The target was an O-methyltransferase from Bacillota.

Target sequence: MITLDKLEDYALRHDIPIMQKEGITYLINELNKHQAHSVLEIGSAIGYSGMMMALNTKGLLVESIERDDLRYQQALDNIHKYHLTDRIHLIHADALEYDKRLLKFAPYDCLFIDGAKAQYRKFFEKYIDLLKEDGFVLADNLDFHGMIFDIEHIKNRNTRALVRKIKKFKDWIFNHDEYQAHYIELGDGLCLITRKDRK

Starting nanobody, numbered sequentially along its chain: EVQLVESGGGLVQAGGSLRLSCAASGRTDGIRLMGWFRQAPGKERTFVARILVADGSKYYADSVKGRFTISRDNAKNTVYLQMNSLKPEDTAIYYCAALVLLEDNVFTWYWGQGTQVTVSS

This is the structural model for those sequences.
């Protein structure tokens, strides 16, 4: 597996959250199992996950949406530095406000949700119709550094409200009529979501 | 500006074969992907097949896997769609498409005019 050690070190030194190694490895393995050709990523940060996916999945096109001005510019610079401008389309937008008809790489084999945690259900509902029938969704950060397991002892009111929304998303997707969800105990908690209907 | 010109459409009996061609011209150095989409009567345009310029990776819609083959002549900027074992359900207007990187982080699709494929039972 091709790694981005300098970028990982940069993120660590600057307290920039990036997907944990176990989690990104799982995602890359799933992409390769599906022989994936395109992925929509909600939440680019500094470009780490998008570049790791592109580097480790032959032929994969990554379309990635990032709202934050600084993170968008950092991701754009990194994509250029690592020579991935042919493989990654980076969009500077709020994913909930973006006109999804402007997306270039749909339909997708994978929808990767790593954006604003409170909005995971909205991201899912907005973009799920662009996922291929045999595609998968992966949502990251569902453990929220362990806080999901003891919500009532979280002191900060805003943090407690956020973690409740994450739990609400988990409860909702695990009871969905059309999709099945599997919790993956790797990294900061992953949720693999696929359509219940078979071929 | 990229121009795409399709050829090879027509009328064929079920079980038959057709080969579509699409020649790209103009500013073709930015082409990153070429492919085929189709639009059946009363339906929206759907994906058929694509090939990436960078590494030749191919991808097919489930409905055509094993029957259709996409290929590309890199020297001529031409993509082909070999369609075998044709079914009445394959009846559609087939559009050539190219995904072009115009400048860093700016992608756009170019489309041909389409060519009619009609499969009679």

All structures and binding outcomes described here were computed rather than measured.

## Step 1: D104N+T108H

Both substitutions lay in the binder's CDR3, where D104 had grazed target H80 and T85, and T108 had grazed target K104. The mutant was predicted to bind less avidly than the starting design, which remained the reference. It could not be placed reliably on the target, so neither the cause nor the responsible substitution could be identified.

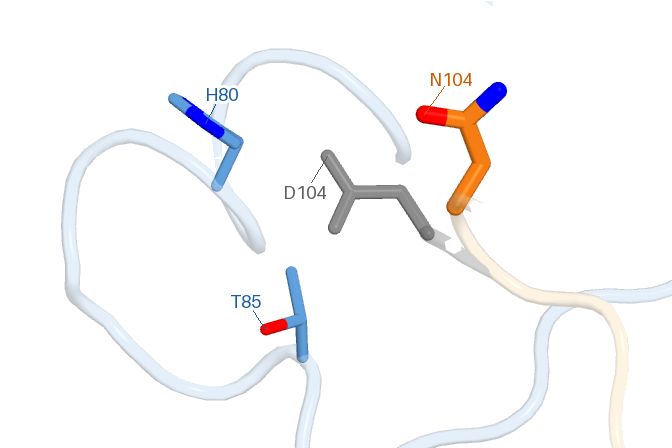
D104N overlaid on the reference pose near target H80 and T85, with the old side chain gray, the new one orange and target residues blue. Only one of the repeated predictions is pictured each time, with dashes for its possible hydrogen bonds; the discussion ignores those that don't recur across predictions.

## Step 2: F107W

F107W enlarged a CDR3 aromatic residue that had rested against target H89 and F105. Predicted affinity increased, and the variant became the reference. Tryptophan kept both contacts and also reached target D86, suggesting that its larger ring covered this patch more completely.

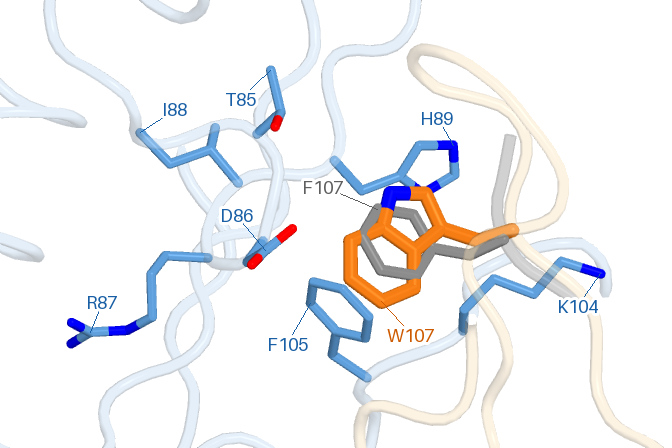
F107W beside target D86, H89 and F105.

## Step 3: L101H

L101H replaced a CDR3 leucine that had made only marginal contact with target T85 and D86. The result was modelled as a looser binder than the reference and was set aside. Histidine lay against both residues and hydrogen-bonded to the T85 backbone, while binder Y59 lost contact with target H37. That distant loss may have offset the local gain.

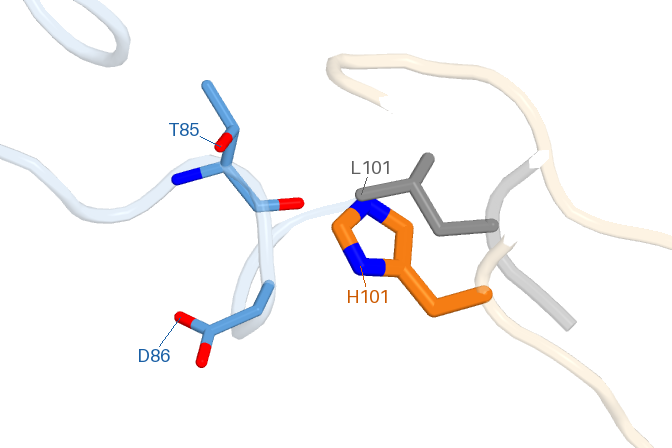
L101H beside target T85 and D86.

## Step 4: R32D+L33V+L52F+Y59F

In CDR1, R32 had formed a salt bridge with target D86, and L33 had brushed target L61. In CDR2, L52 had contacted target G59, while Y59 had leaned on target H37 and hydrogen-bonded to target K132. Replacing all four was a large downgrade to predicted binding, and the reference stood. No dependable pose emerged. Placing aspartate opposite target D86 plausibly turned attraction into repulsion, but this substitution was not isolated.

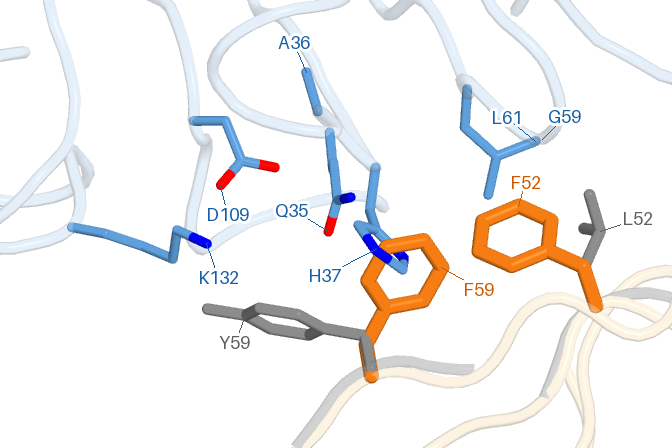
Y59F and L52F overlaid on the reference pose near target H37, G59 and K132.

## Step 5: W107D

W107D removed the CDR3 ring that had covered target D86, H89 and F105. Judged against the reference, the variant's computed hold was far looser, and it was discarded. Its placement was uncertain. Aspartate probably supplied too little surface for this patch and may also have been repelled by target D86.

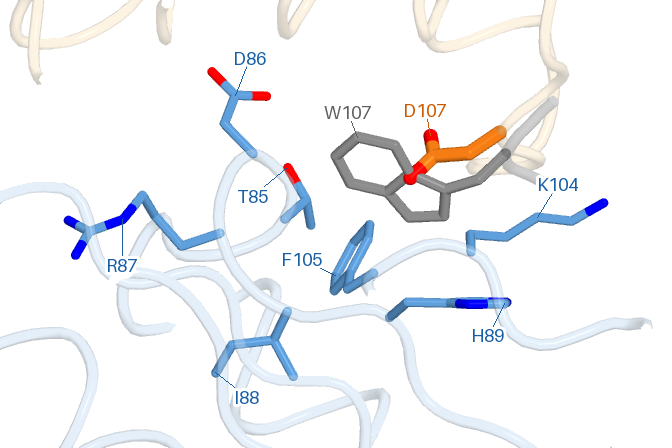
W107D overlaid on the reference pose near target D86, H89 and F105.

## Step 6: D104R+N105F

In CDR3, D104 had hydrogen-bonded to target H80, while N105 had touched target L76 and hydrogen-bonded to the target L90 backbone. The prediction was that replacing the pair would severely compromise binding, so the reference was kept. No trustworthy complex was obtained. The bulkier side chains may have disrupted both hydrogen bonds, although their effects could not be separated here.

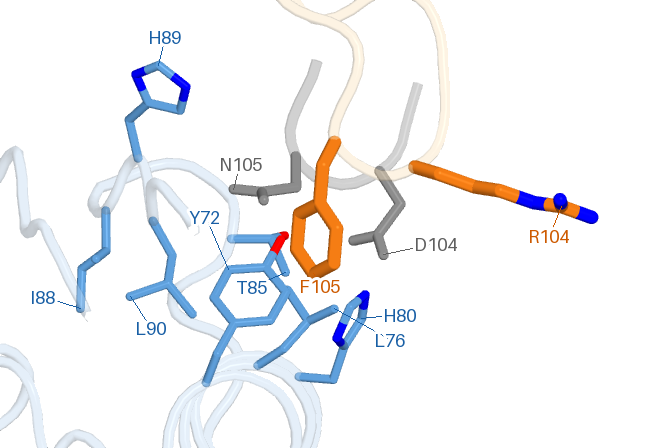
N105F and D104R overlaid on the reference pose near target L76, H80 and L90.

## Step 7: L101G

L101G deleted the CDR3 side chain that had skimmed target T85 and D86. The mutant was expected to bind less avidly than the reference and was dropped. Glycine made no persistent target contact, and its flexibility may have left the loop less well organized.

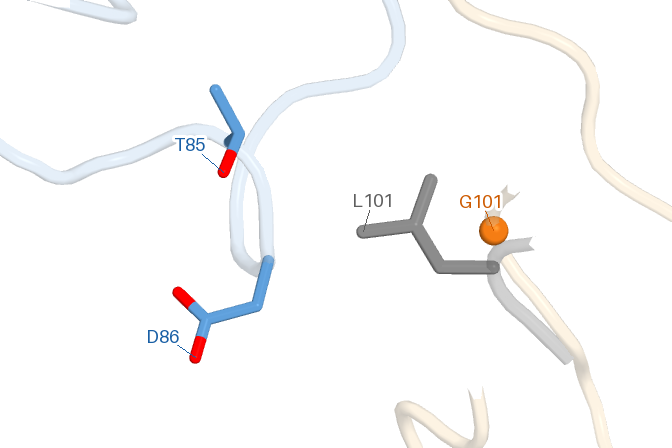
L101G beside target T85 and D86.

## Step 8: W109E

W109E replaced a CDR3 tryptophan that had hydrogen-bonded to the backbone of target K104. Predicted affinity fell sharply, leaving the reference unchanged. With no reliable pose, contacts could not explain the loss. A negative charge may have been poorly accommodated here, despite the nearby lysine.

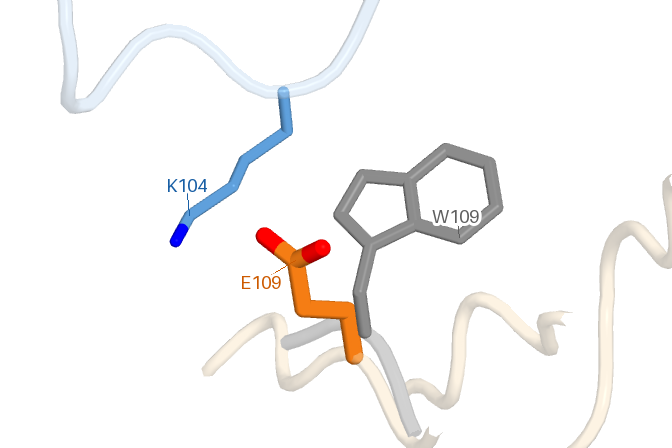
W109E overlaid on the reference pose near target K104.

## Step 9: L52E+L101F+D104K+N105P

In CDR2, L52 had contacted target G59. In CDR3, L101 had grazed target T85 and D86, while D104 and N105 had hydrogen-bonded to target H80 and the target L90 backbone, respectively. The quadruple variant was modelled as a far looser binder and was not retained. Its binding mode was unresolved. Proline could have distorted the loop and lysine reversed a charge, but no single substitution could be blamed.

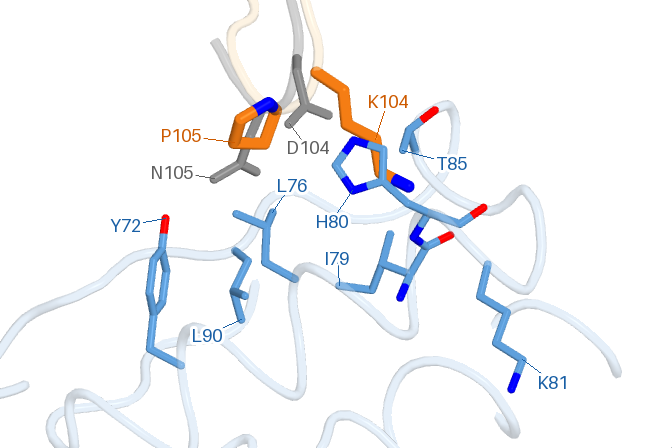
N105P and D104K overlaid on the reference pose near target L76, H80 and L90.

## Step 10: Y59A

Y59A truncated the CDR2 tyrosine that had contacted target H37 and hydrogen-bonded to target K132. This amounted to a major downgrade in predicted binding, and tyrosine was kept. The variant found no convincing position on the target, probably because alanine could replace neither the ring's surface nor its hydroxyl.

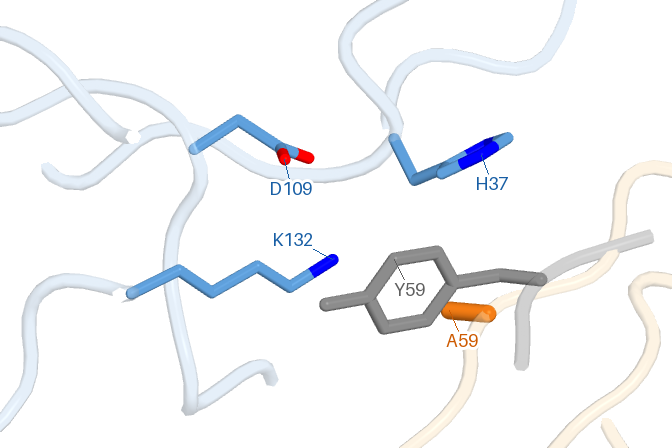
Y59A beside target H37, D109 and K132.

## Step 11: L99V+L101H

In CDR3, L99 had rested on target F105, and L101 had lightly touched target T85 and D86. With both replaced, the computed hold on the target was far firmer, and the variant became the reference.

V99 contacted target K104, while H101 lay against target T85 and D86 and hydrogen-bonded to the T85 backbone. Binder D55 gained a hydrogen bond to target H37, Y59 shifted its packing from target H37 to P107, and W109 traded its hydrogen bond with target K104 for packing. Because L101H alone had been unfavorable in step 3, L99V made the difference in this pairing, perhaps by letting the loop settle differently. Valine was not tested alone.

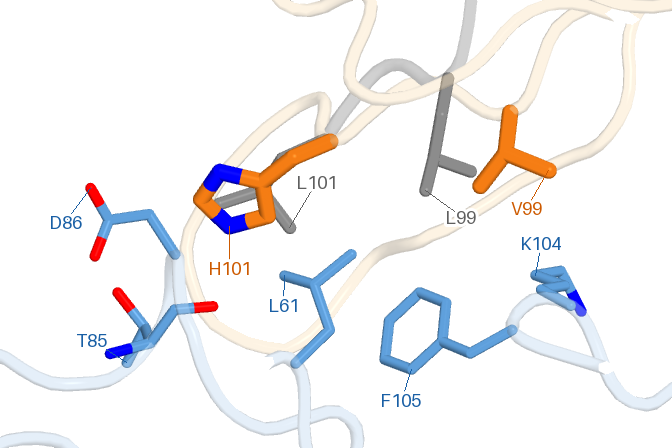
L99V and L101H beside target T85, D86, K104 and F105.

## Step 12: Y59F

Y59F removed the hydroxyl from a CDR2 residue that now contacted target P107 and K132 and hydrogen-bonded to the target E133 backbone. Binding was predicted to suffer, and the reference stood. Phenylalanine preserved both packing contacts but not the hydrogen bond, which likely accounted for the decline.

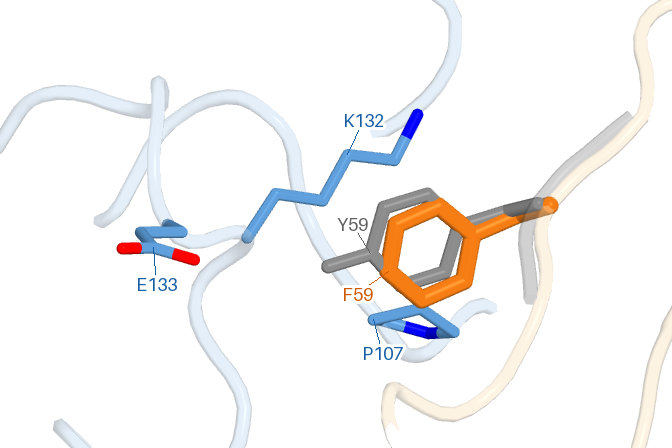
Y59F beside target P107, K132 and E133.

## Step 13: N105F

N105F replaced the CDR3 asparagine that had nestled against target L76 and L90 and hydrogen-bonded to the latter's backbone. The mutant was predicted to bind much less avidly and was rejected. No pose could be assigned with confidence. Although the neighboring leucines were hydrophobic, added nonpolar surface apparently did not make up for the missing amide.

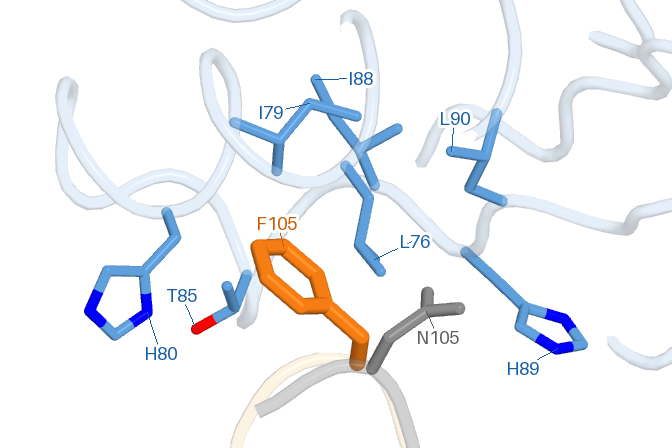
N105F overlaid on the reference pose near target L76, H80 and L90.

## Step 14: W109T

W109T shortened a CDR3 side chain that had lain against target K104. Computed affinity increased, and the substitution was carried forward. Threonine only grazed K104, but binder V99 gained contact with target F105. A small, uncharged residue may have given the neighboring part of the loop room to approach.

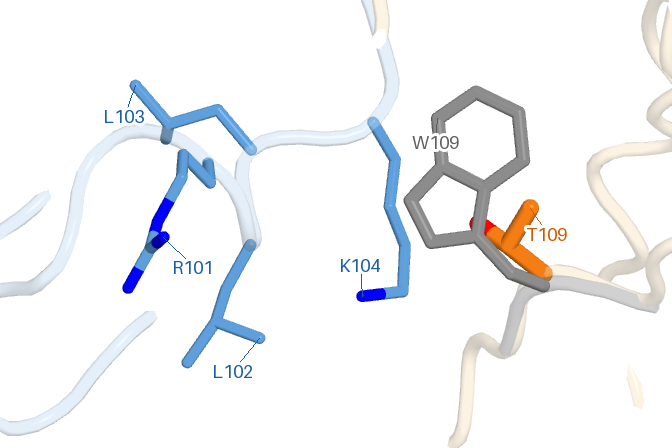
W109T beside target R101, L102, L103 and K104.

## Step 15: L52M+D55E+S57Y+T108E

In CDR2, L52, D55 and S57 had all contacted target H37, the latter two with hydrogen bonds. In CDR3, T108 had brushed target K104. The combined variant was modelled as a tighter binder and became the reference.

M52 spanned target H37 and L61, E55 met target G59, and Y57 lay against target H37 while hydrogen-bonding to target K132. E108 remained peripheral. Binder R32 gained a hydrogen bond to the target D86 backbone and L33 settled on target L61, whereas binder R50 lost hydrogen bonds to target S38 and P107, and Y59 lost its bond to target E133. Broader packing may have outweighed these losses, but no substitution could be credited individually.

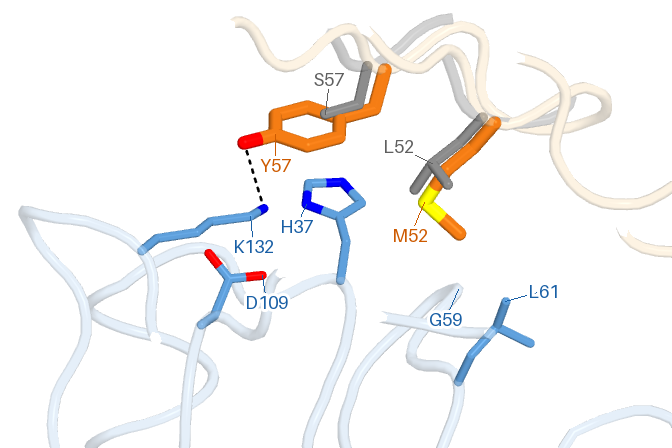
S57Y and L52M beside target H37, L61 and K132.

## Step 16: M52Y+N105F

M52 in CDR2 had contacted target H37 and L61, while N105 in CDR3 had contacted target L76 and hydrogen-bonded to the target L90 backbone. The pair was a downgrade to predicted binding and was not adopted.

Y52 kept target H37, left L61 and hydrogen-bonded to K132, while binder Y57 lost its own bond to that lysine and R32 lost its bond to target D86. F105 lay among target L76, I79, H80 and T85 without bonding to L90. That missing bond was a plausible cause, consistent with step 13, although M52Y may also have contributed.

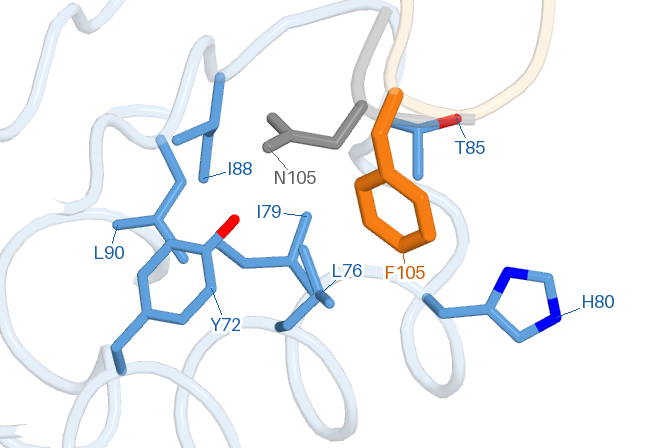
N105F beside target L76, I79, H80, T85 and L90.

## Step 17: W107Q

W107Q replaced the CDR3 tryptophan that now covered target D86, H89, K104 and F105 and hydrogen-bonded to the target T85 backbone. Against the reference, the predicted hold was far looser, and tryptophan was retained. The variant could not be positioned reliably. Since neutral glutamine fared poorly as aspartate had, loss of the aromatic surface was the likely common cause.

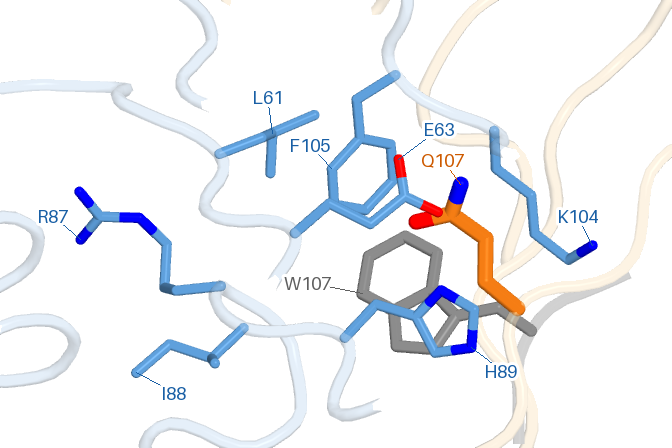
W107Q overlaid on the reference pose near target H89, K104 and F105.

## Step 18: H101N

H101N replaced the CDR3 histidine that had contacted target T85 and D86 and hydrogen-bonded to the T85 backbone. The substitution was expected to compromise binding and was not kept. Asparagine scarcely reached either residue, and binder W107 also lost its bond to target T85. New hydrogen bonds from binder R50 to target P107 and binder D104 to target T85 apparently did not compensate, suggesting that histidine's reach and ring mattered.

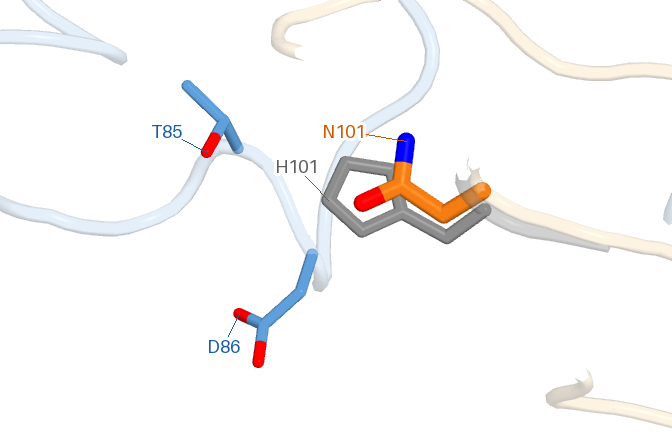
H101N beside target T85 and D86.

## Final design and target preferences

The best design was the step 15 variant, carrying L52M+D55E+S57Y+L99V+L101H+F107W+T108E+W109T. It was predicted to bind far better than the starting nanobody, with a confidently modelled interface.

Final sequence: EVQLVESGGGLVQAGGSLRLSCAASGRTDGIRLMGWFRQAPGKERTFVARIMVAEGYKYYADSVKGRFTISRDNAKNTVYLQMNSLKPEDTAIYYCAAVVHLEDNVWETYWGQGTQVTVSS

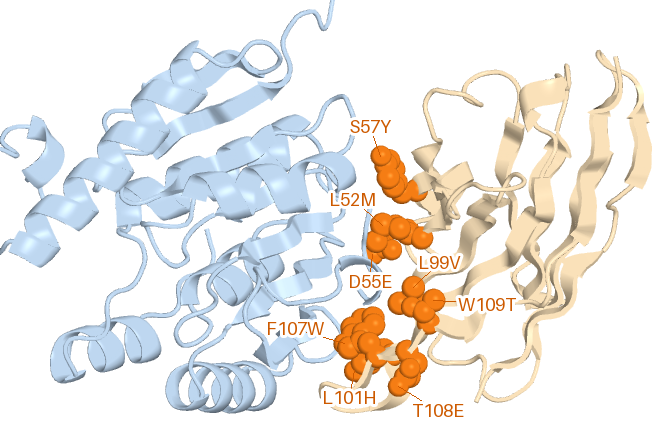
The final complex, with the target pale blue, the binder pale orange and side chains that differ from the start as orange spheres.

The predictions favored a CDR3 that combined aromatic packing with hydrogen bonds to the target backbone. Binder position 107 did best with tryptophan across target D86, H89, K104 and F105, and position 105 with asparagine bonded to target L90. Histidine at 101 engaged target T85 but helped only alongside valine at 99, while 109 did best with small, neutral threonine.

In CDR2, the predictions favored tyrosine at 59 against target P107 and K132 and, as a group introduced with E108, M52, E55 and Y57 around target H37 and G59. Binder R32 and D104 appeared worth keeping opposite target D86 and H80, although neither was varied alone. The predictions argued against smaller polar residues at binder position 107, phenylalanine at 105, glutamate at 109, glycine or asparagine at 101, and trimming the tyrosine at 59.